A phenylalanine, the only aromatic residue in the binding site, marked one end of the surface on the target, a MazZ domain-containing dATP/dGTP diphosphohydrolase from Alphaproteobacteria. All structures and binding effects described here were computed, not measured.

Target sequence: MDLKQHLLRQMAFSRATFGTGSRTNGVVDHIRKELEEVQESHGCPSEWVDVVILGLDGLTRSLSFVIEDQDEVADEACRMIVDKQSRNERRDWPDWRTADPDKAIEHDRSAE

Starting binder, an 81-residue minibinder: GKAERKARIKELDRLMDADEAAEKVAFKALMEAYNWVENRGGENLEKAAALKAKMKELRPLLTFLRRRMGEYEQEVQALLQ

In silico complex, binder last:
């Protein structure tokens, strides 16, 4: 199953189970709880998967307020993920070896 | 040449970042309007109608910004080939 097919399946499940709204606050609340479990488990892959699923749910729900066709929502989500990764690869990042490993590493925006 | 391609990619990245910032502002406005109508629309029918009209304008803007960012990224990928 490719990512688009997964998203279509997830969207149907999530709307039937958790409702049709944006659920931004509810999804964020759930992610915060799950991030605690990621930390407590020292990064157990299963806990990370829960974060990924929740992030995908938030993304497709938000796109549904702009895009009516659910097939198009899934296509756009996939495109946005790939394009964002490509954009991040072109940003100026500090050498991770000089950064605090317990803090987010941010890109340099001064030349942008 | 190589220098021109690098300069164009940098400009496209700048344009994408600007569109993303505009998208964030427009999406916030859309959801604020939607939430007001959903939660309080019965309190003021004239305001609810104005906010619905604003949402009708914001959705095409958001679609345009996302498509343009995608087109910029496609051009970057072509220049990198």
């Amino acid at each position: 199953m490719d990512l688009k097919q997964h998203l279509l399946r997830q969207m149907a499940f999530s709307r039937a189970t958790f409702g049709t709204g944006s659920r931004t606050n509810g999804v964020v609340d759930h992610i915060r709880k799950e991030l605690e479990e990621v930390q407590e488990s020292h990064g157990c892959p299963s806990e990370w998967v829960d974060v990924v699923i929740l992030g995908l749910d938030g993304l497709t729900r938000s796109l549904s307020f702009v895009i009516e066709d659910q097939d198009e929502v899934a296509d756009e989500a996939c495109r946005m993920i790939v394009d964002k990764q490509s954009r991040n690869e072109r940003r100026d990042w500090p050498d991770w070896r000089t950064a605090d490993p317990d803090k987010a590493i941010e890109h340099d925006r001064s030349a942008e | 040449g190589k220098a021109e391609r690098k300069a164009r990619i940098k400009e496209l990245d700048r344009l994408m970042d600007a569109d993303e910032a505009a998208e964030k502002v427009a999406f916030k406005a859309l959801m604020e309007a939607y939430n007001w109508v959903e939660n309080r629309g019965g309190e003021n029918l004239e305001k609810a109608a104005a906010l619905k009209a604003k949402m009708k304008e914001l959705r095409p803007l958001l679609t345009f910004l996302r498509r343009r960012m995608g087109e910029y990224e496609q051009e970057v990928q072509a220049l990198l080939q």

Two binder helices lay across the site, from the hydrophobic patch around target Phe65 and Val66 to the charged region around target Arg87 and Arg90. Each mutant was made from the running best and compared with it.

## Mutant 1: Q77Y

Q77Y left predicted affinity essentially unchanged and was not kept. On helix 2, Gln77 had grazed target Ser86 and Arg90, whereas tyrosine packed against Ser86 and hydrogen-bonded to Asp83. Binder Arg66 lost packing elsewhere, perhaps offsetting this gain.

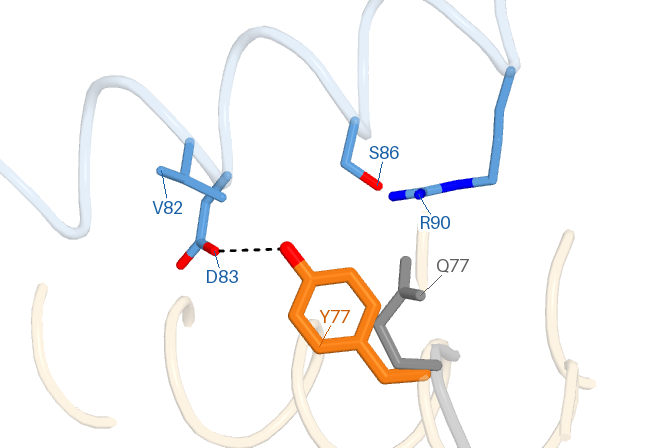
Q77Y with target Asp83, Ser86 and Arg90; close-ups show old side chains in gray, new ones in orange and target residues in blue. Here and below, any dashes link polar atoms that lie close in one sampled model; only those that persist from model to model count as bonds in the text.

## Mutant 2: F27Q

F27Q weakened the modelled interaction. The helix 1 phenylalanine had rested on target Ser62 and Val66, but glutamine only brushed Ser62, and binder Arg66 lost its salt bridge to target Glu76. A polar amide probably covered this patch less well than a ring.

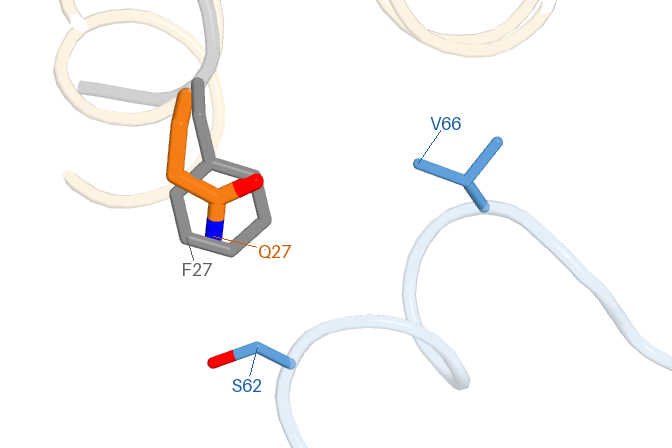
F27Q with target Ser62 and Val66.

## Mutant 3: E20I

With E20I on helix 1, predicted affinity decreased. Glu20 had formed a salt bridge with target Lys84; isoleucine could not, and merely grazed target Arg87. This basic surface appeared to suit an acidic partner.

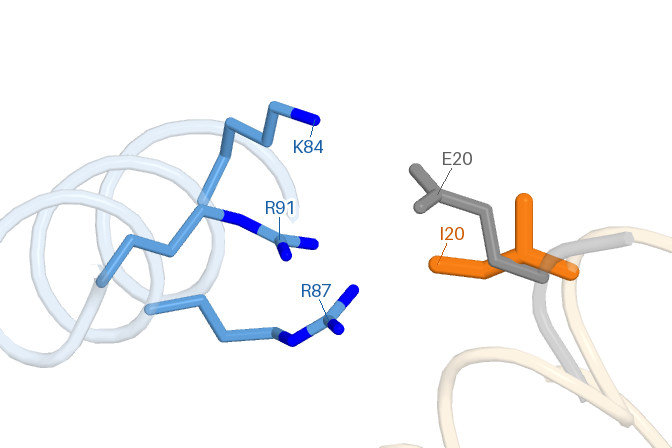
E20I with target Lys84, Arg87 and Arg91.

## Mutant 4: I9F, R66K, E73M

Together, I9F, R66K and E73M made the modelled interaction much weaker. Phe9 had no steady contact, Lys66 lacked arginine's salt bridge to target Glu76, and Met73 lacked glutamate's to target Arg90. Binder Asp13 also released Arg90. New salt bridges elsewhere apparently did not compensate.

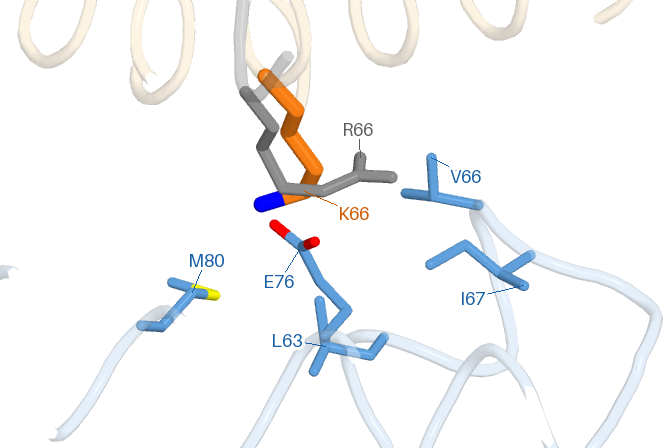
R66K with target Leu63, Val66, Ile67, Glu76 and Met80.

## Mutant 5: M16I

M16I increased predicted affinity and entered the running best. Methionine on helix 1 had lightly touched target Arg90, and isoleucine touched Arg87 and Arg90 just as lightly. These contacts did not explain the gain.

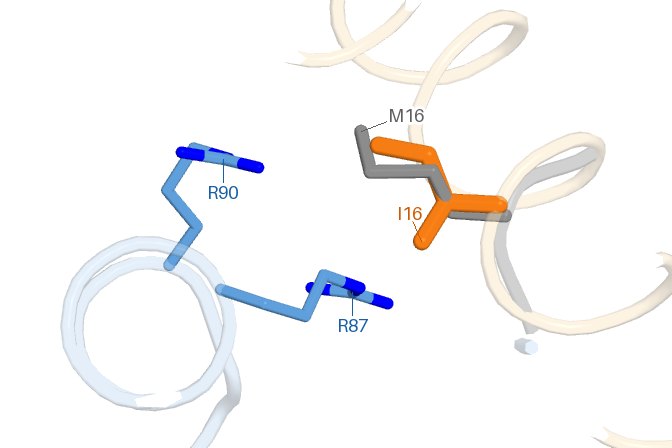
M16I with target Arg87 and Arg90.

## Mutant 6: T63K, Q74R

The modelled interaction grew stronger with T63K and Q74R, and both helix 2 mutations were carried forward. Lys63, like threonine, only skimmed target Val66, and position 74 had no steady contact before or after. The cause was not evident in this model.

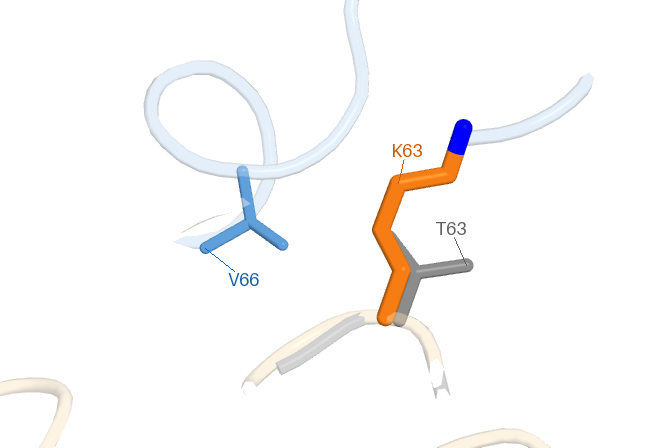
T63K with target Val66.

## Mutant 7: L30M

L30M made little difference to predicted affinity and was set aside. Leucine and methionine on helix 1 both packed against target Phe65, suggesting that either hydrophobic chain sufficed. Binder Arg59 and Lys63 gained packing on target Val66 without evident benefit.

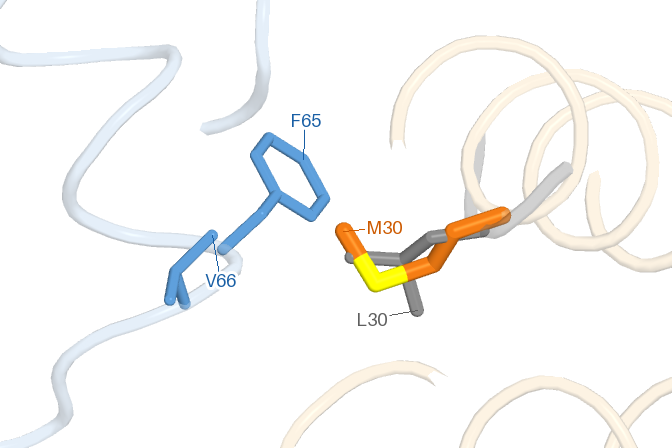
L30M with target Phe65 and Val66.

## Mutant 8: I16F, D17E, K63E

Predicted affinity fell sharply with I16F, D17E and K63E. Phe16 and Glu63 packed on target Arg87 and Val66, respectively, and Glu17 retained aspartate's salt bridges to target Arg87 and Arg91. However, binder Asp13 stopped packing on target Arg87 and Arg90. Crowding by the ring or the charge reversal at position 63 may have contributed.

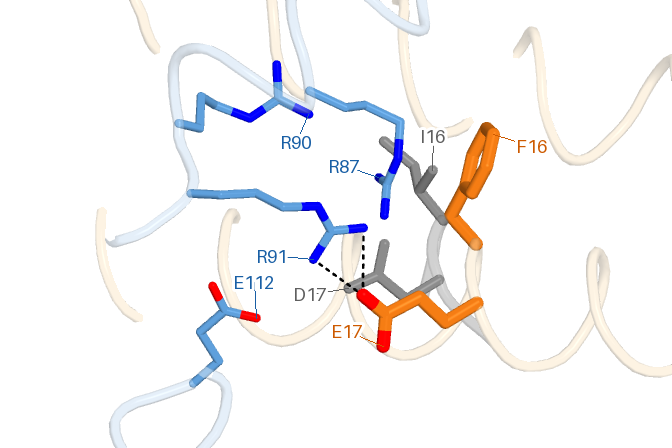
D17E and I16F with target Arg87, Arg90, Arg91 and Glu112.

## Mutant 9: R8K, E23D, R66W

R8K, E23D and R66W strengthened the modelled interaction, and all three joined the running best. Positions 8 and 23 made no steady contact in either form. On helix 2, Arg66 had paired with target Glu76 and packed on Met80. Tryptophan gave up the salt bridge but lay against target Leu63, Val66, Ile67, Glu76 and Met80, while its backbone hydrogen-bonded to Arg79. A broad ring plausibly suited this largely hydrophobic surface, although the mutation was not tested alone.

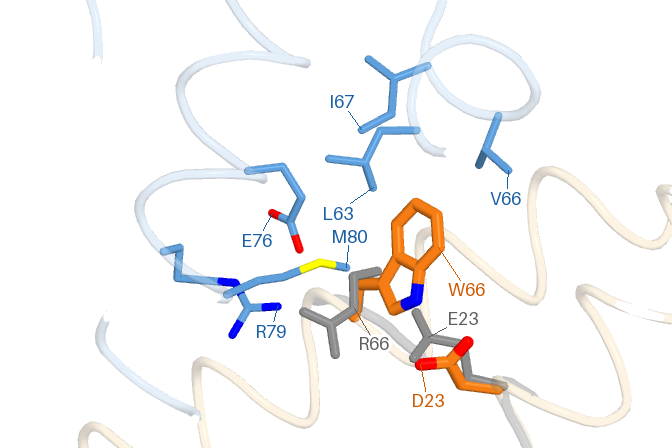
R66W and E23D with target Leu63, Val66, Ile67, Glu76, Arg79 and Met80.

## Mutant 10: R59L, E73Y, R74K

Combining R59L, E73Y and R74K greatly decreased predicted affinity. Leu59 lost arginine's hydrogen bond to the backbone of target Phe65. Tyr73 contacted target Asp83 and Arg87 but gave up the salt bridge to Arg90. Lys74 lacked the salt bridge that Arg74 had by then formed with target Asp83. Any of these polar losses could have mattered.

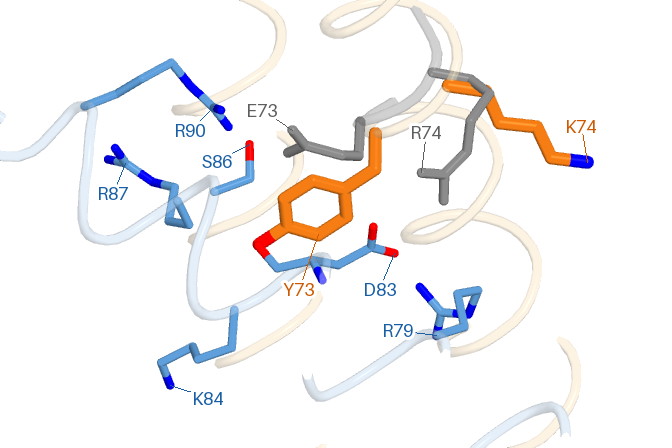
E73Y and R74K with target Arg79, Asp83, Arg87 and Arg90.

## Mutant 11: Y34T, L62S, M69G

A much weaker modelled interaction followed Y34T, L62S and M69G. Thr34 scarcely reached target Phe65, where tyrosine had packed, and Gly69 lost a faint contact with target Arg79. Binder Ser62 still met target Val66, but binder Arg59, Lys63 and Trp66 no longer packed on it. The smaller residues probably left the patch poorly covered, and glycine may have loosened helix 2.

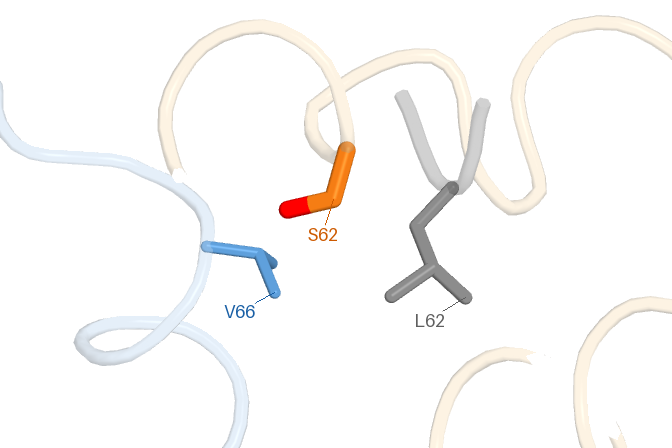
L62S with target Val66.

## Mutant 12: Y34F, R59Y, K63Q

Y34F, R59Y and K63Q lowered predicted affinity. Phe34 preserved packing on target Phe65, as Tyr59 and Gln63 did on target Val66. The missing contact was again the hydrogen bond from binder Arg59 to the Phe65 backbone, making it a likely contributor.

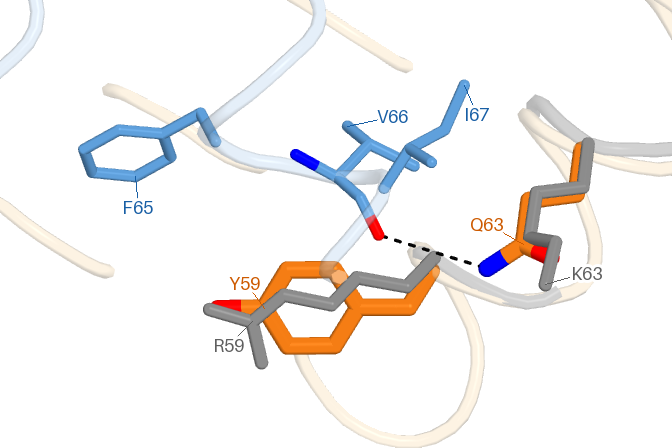
R59Y and K63Q with target Phe65, Val66 and Ile67.

## Mutant 13: R59M

R59M alone made the modelled interaction weaker. Methionine could not donate arginine's hydrogen bond and only grazed target Phe65 and Val66, while binder Phe27 lost its packing on Val66. As with leucine and tyrosine, the result suggested that the target backbone favored a long, flexible donor here.

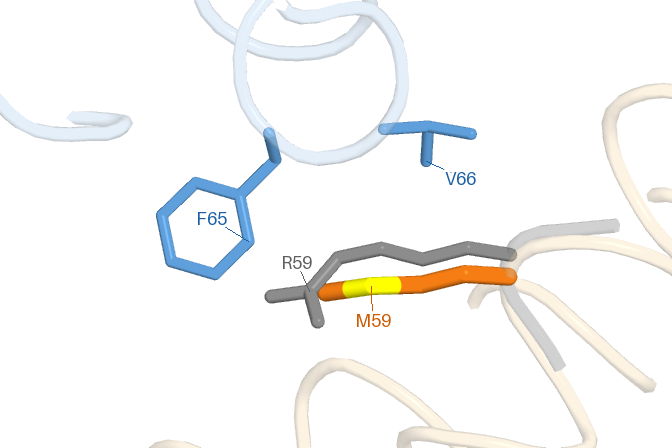
R59M with target Phe65 and Val66.

## Mutant 14: I9D

Predicted affinity decreased with I9D on helix 1. Both isoleucine and aspartate made only marginal contact with target Arg90, and no salt bridge formed. The contacts left the decrease unexplained.

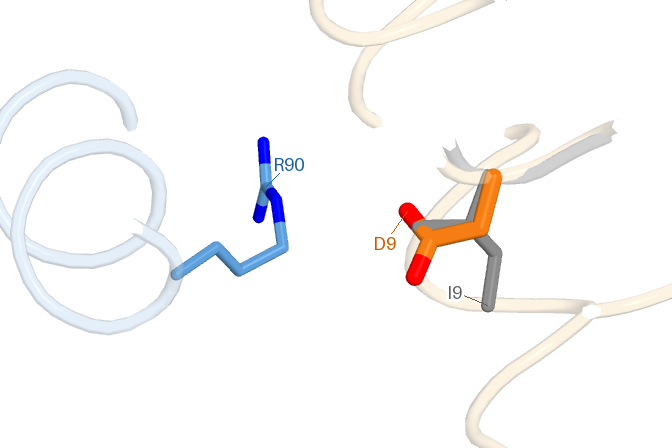
I9D with target Arg90.

## Mutant 15: L62R

L62R substantially weakened the modelled interaction. Arginine on helix 2 packed against target Val66 as leucine had, but binder Phe27 no longer did. A long, charged side chain probably disturbed this hydrophobic cluster.

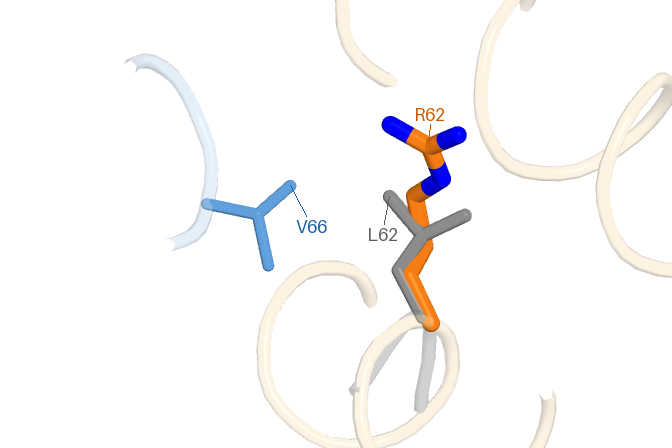
L62R with target Val66.

## Mutant 16: D23E, R74Q, V76A

D23E, R74Q and V76A caused a large decrease in predicted affinity. Glu23 gained only a glancing contact with target Met80, Gln74 lost the salt bridge to target Asp83, and Ala76 barely reached target Arg90, on which valine had packed. Binder Asp13 also lost its salt bridge to target Arg87, so the cost may have been shared.

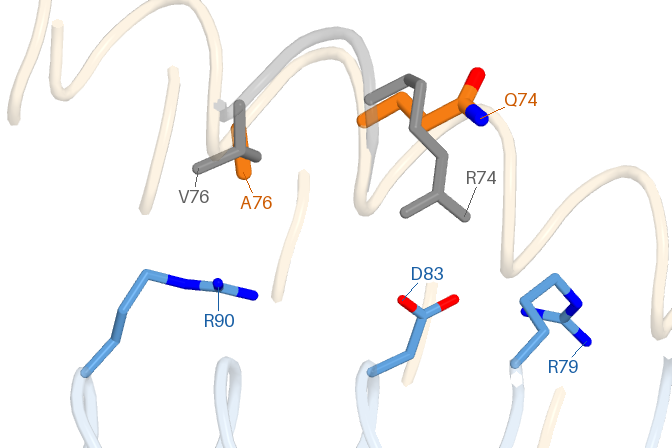
R74Q and V76A with target Arg79, Asp83 and Arg90.

## Mutant 17: D17S, L30I

The modelled interaction became weaker with D17S and L30I, both on helix 1. Serine replaced salt bridges to target Arg87 and Arg91 with a hydrogen bond to Arg87, while position 30 remained peripheral. Losing the charge seemed the likelier cause, even though it ended a close approach to acidic target Glu112.

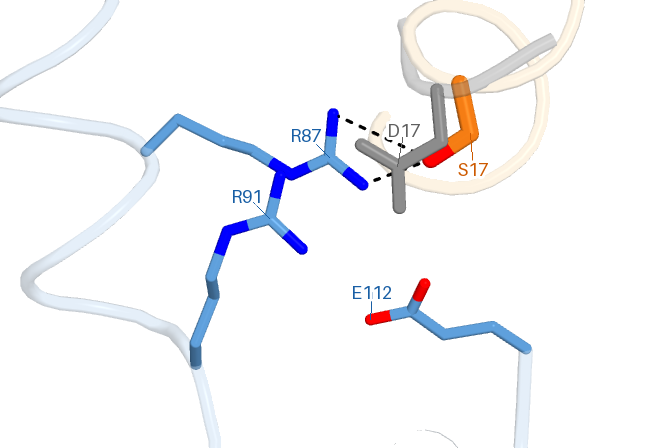
D17S with target Arg87, Arg91 and Glu112.

## The best design and the target's preferences

Mutant 9 was the best overall, carrying R8K, M16I, E23D, T63K, R66W and Q74R. Its interface was confidently modelled, and its predicted affinity was far higher than that of the starting binder.

Final sequence: GKAERKAKIKELDRLIDADEAADKVAFKALMEAYNWVENRGGENLEKAAALKAKMKELRPLLKFLWRRMGEYEREVQALLQ

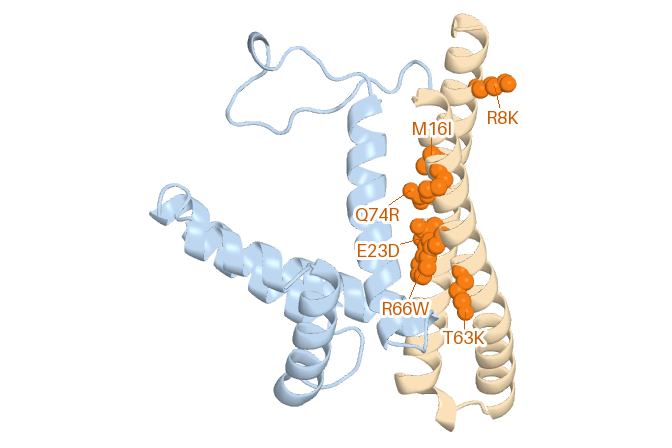
The final complex, with the target in pale blue, the binder in pale orange and side chains that differ from the start as orange spheres.

Around target Phe65 and Val66, the predictions favored substantial, largely hydrophobic binder residues: Phe27, Met31, Tyr34, Leu62 and probably Trp66, which reached across to target Met80. They also favored binder Arg59 as a hydrogen-bond donor to the Phe65 backbone.

At the charged end, the favored designs set binder Asp13, Asp17, Glu20 and Glu73 against target Lys84, Arg87, Arg90 and Arg91, with binder Arg74 opposite Asp83 and binder Val76 against Arg90. Several of these preferences rested on combined mutations or on contacts alone. The predictions argued against neutralizing these charges, shrinking the hydrophobic side chains, replacing Arg59, or introducing glutamine at binder position 27, arginine at 62 or aspartate at 9.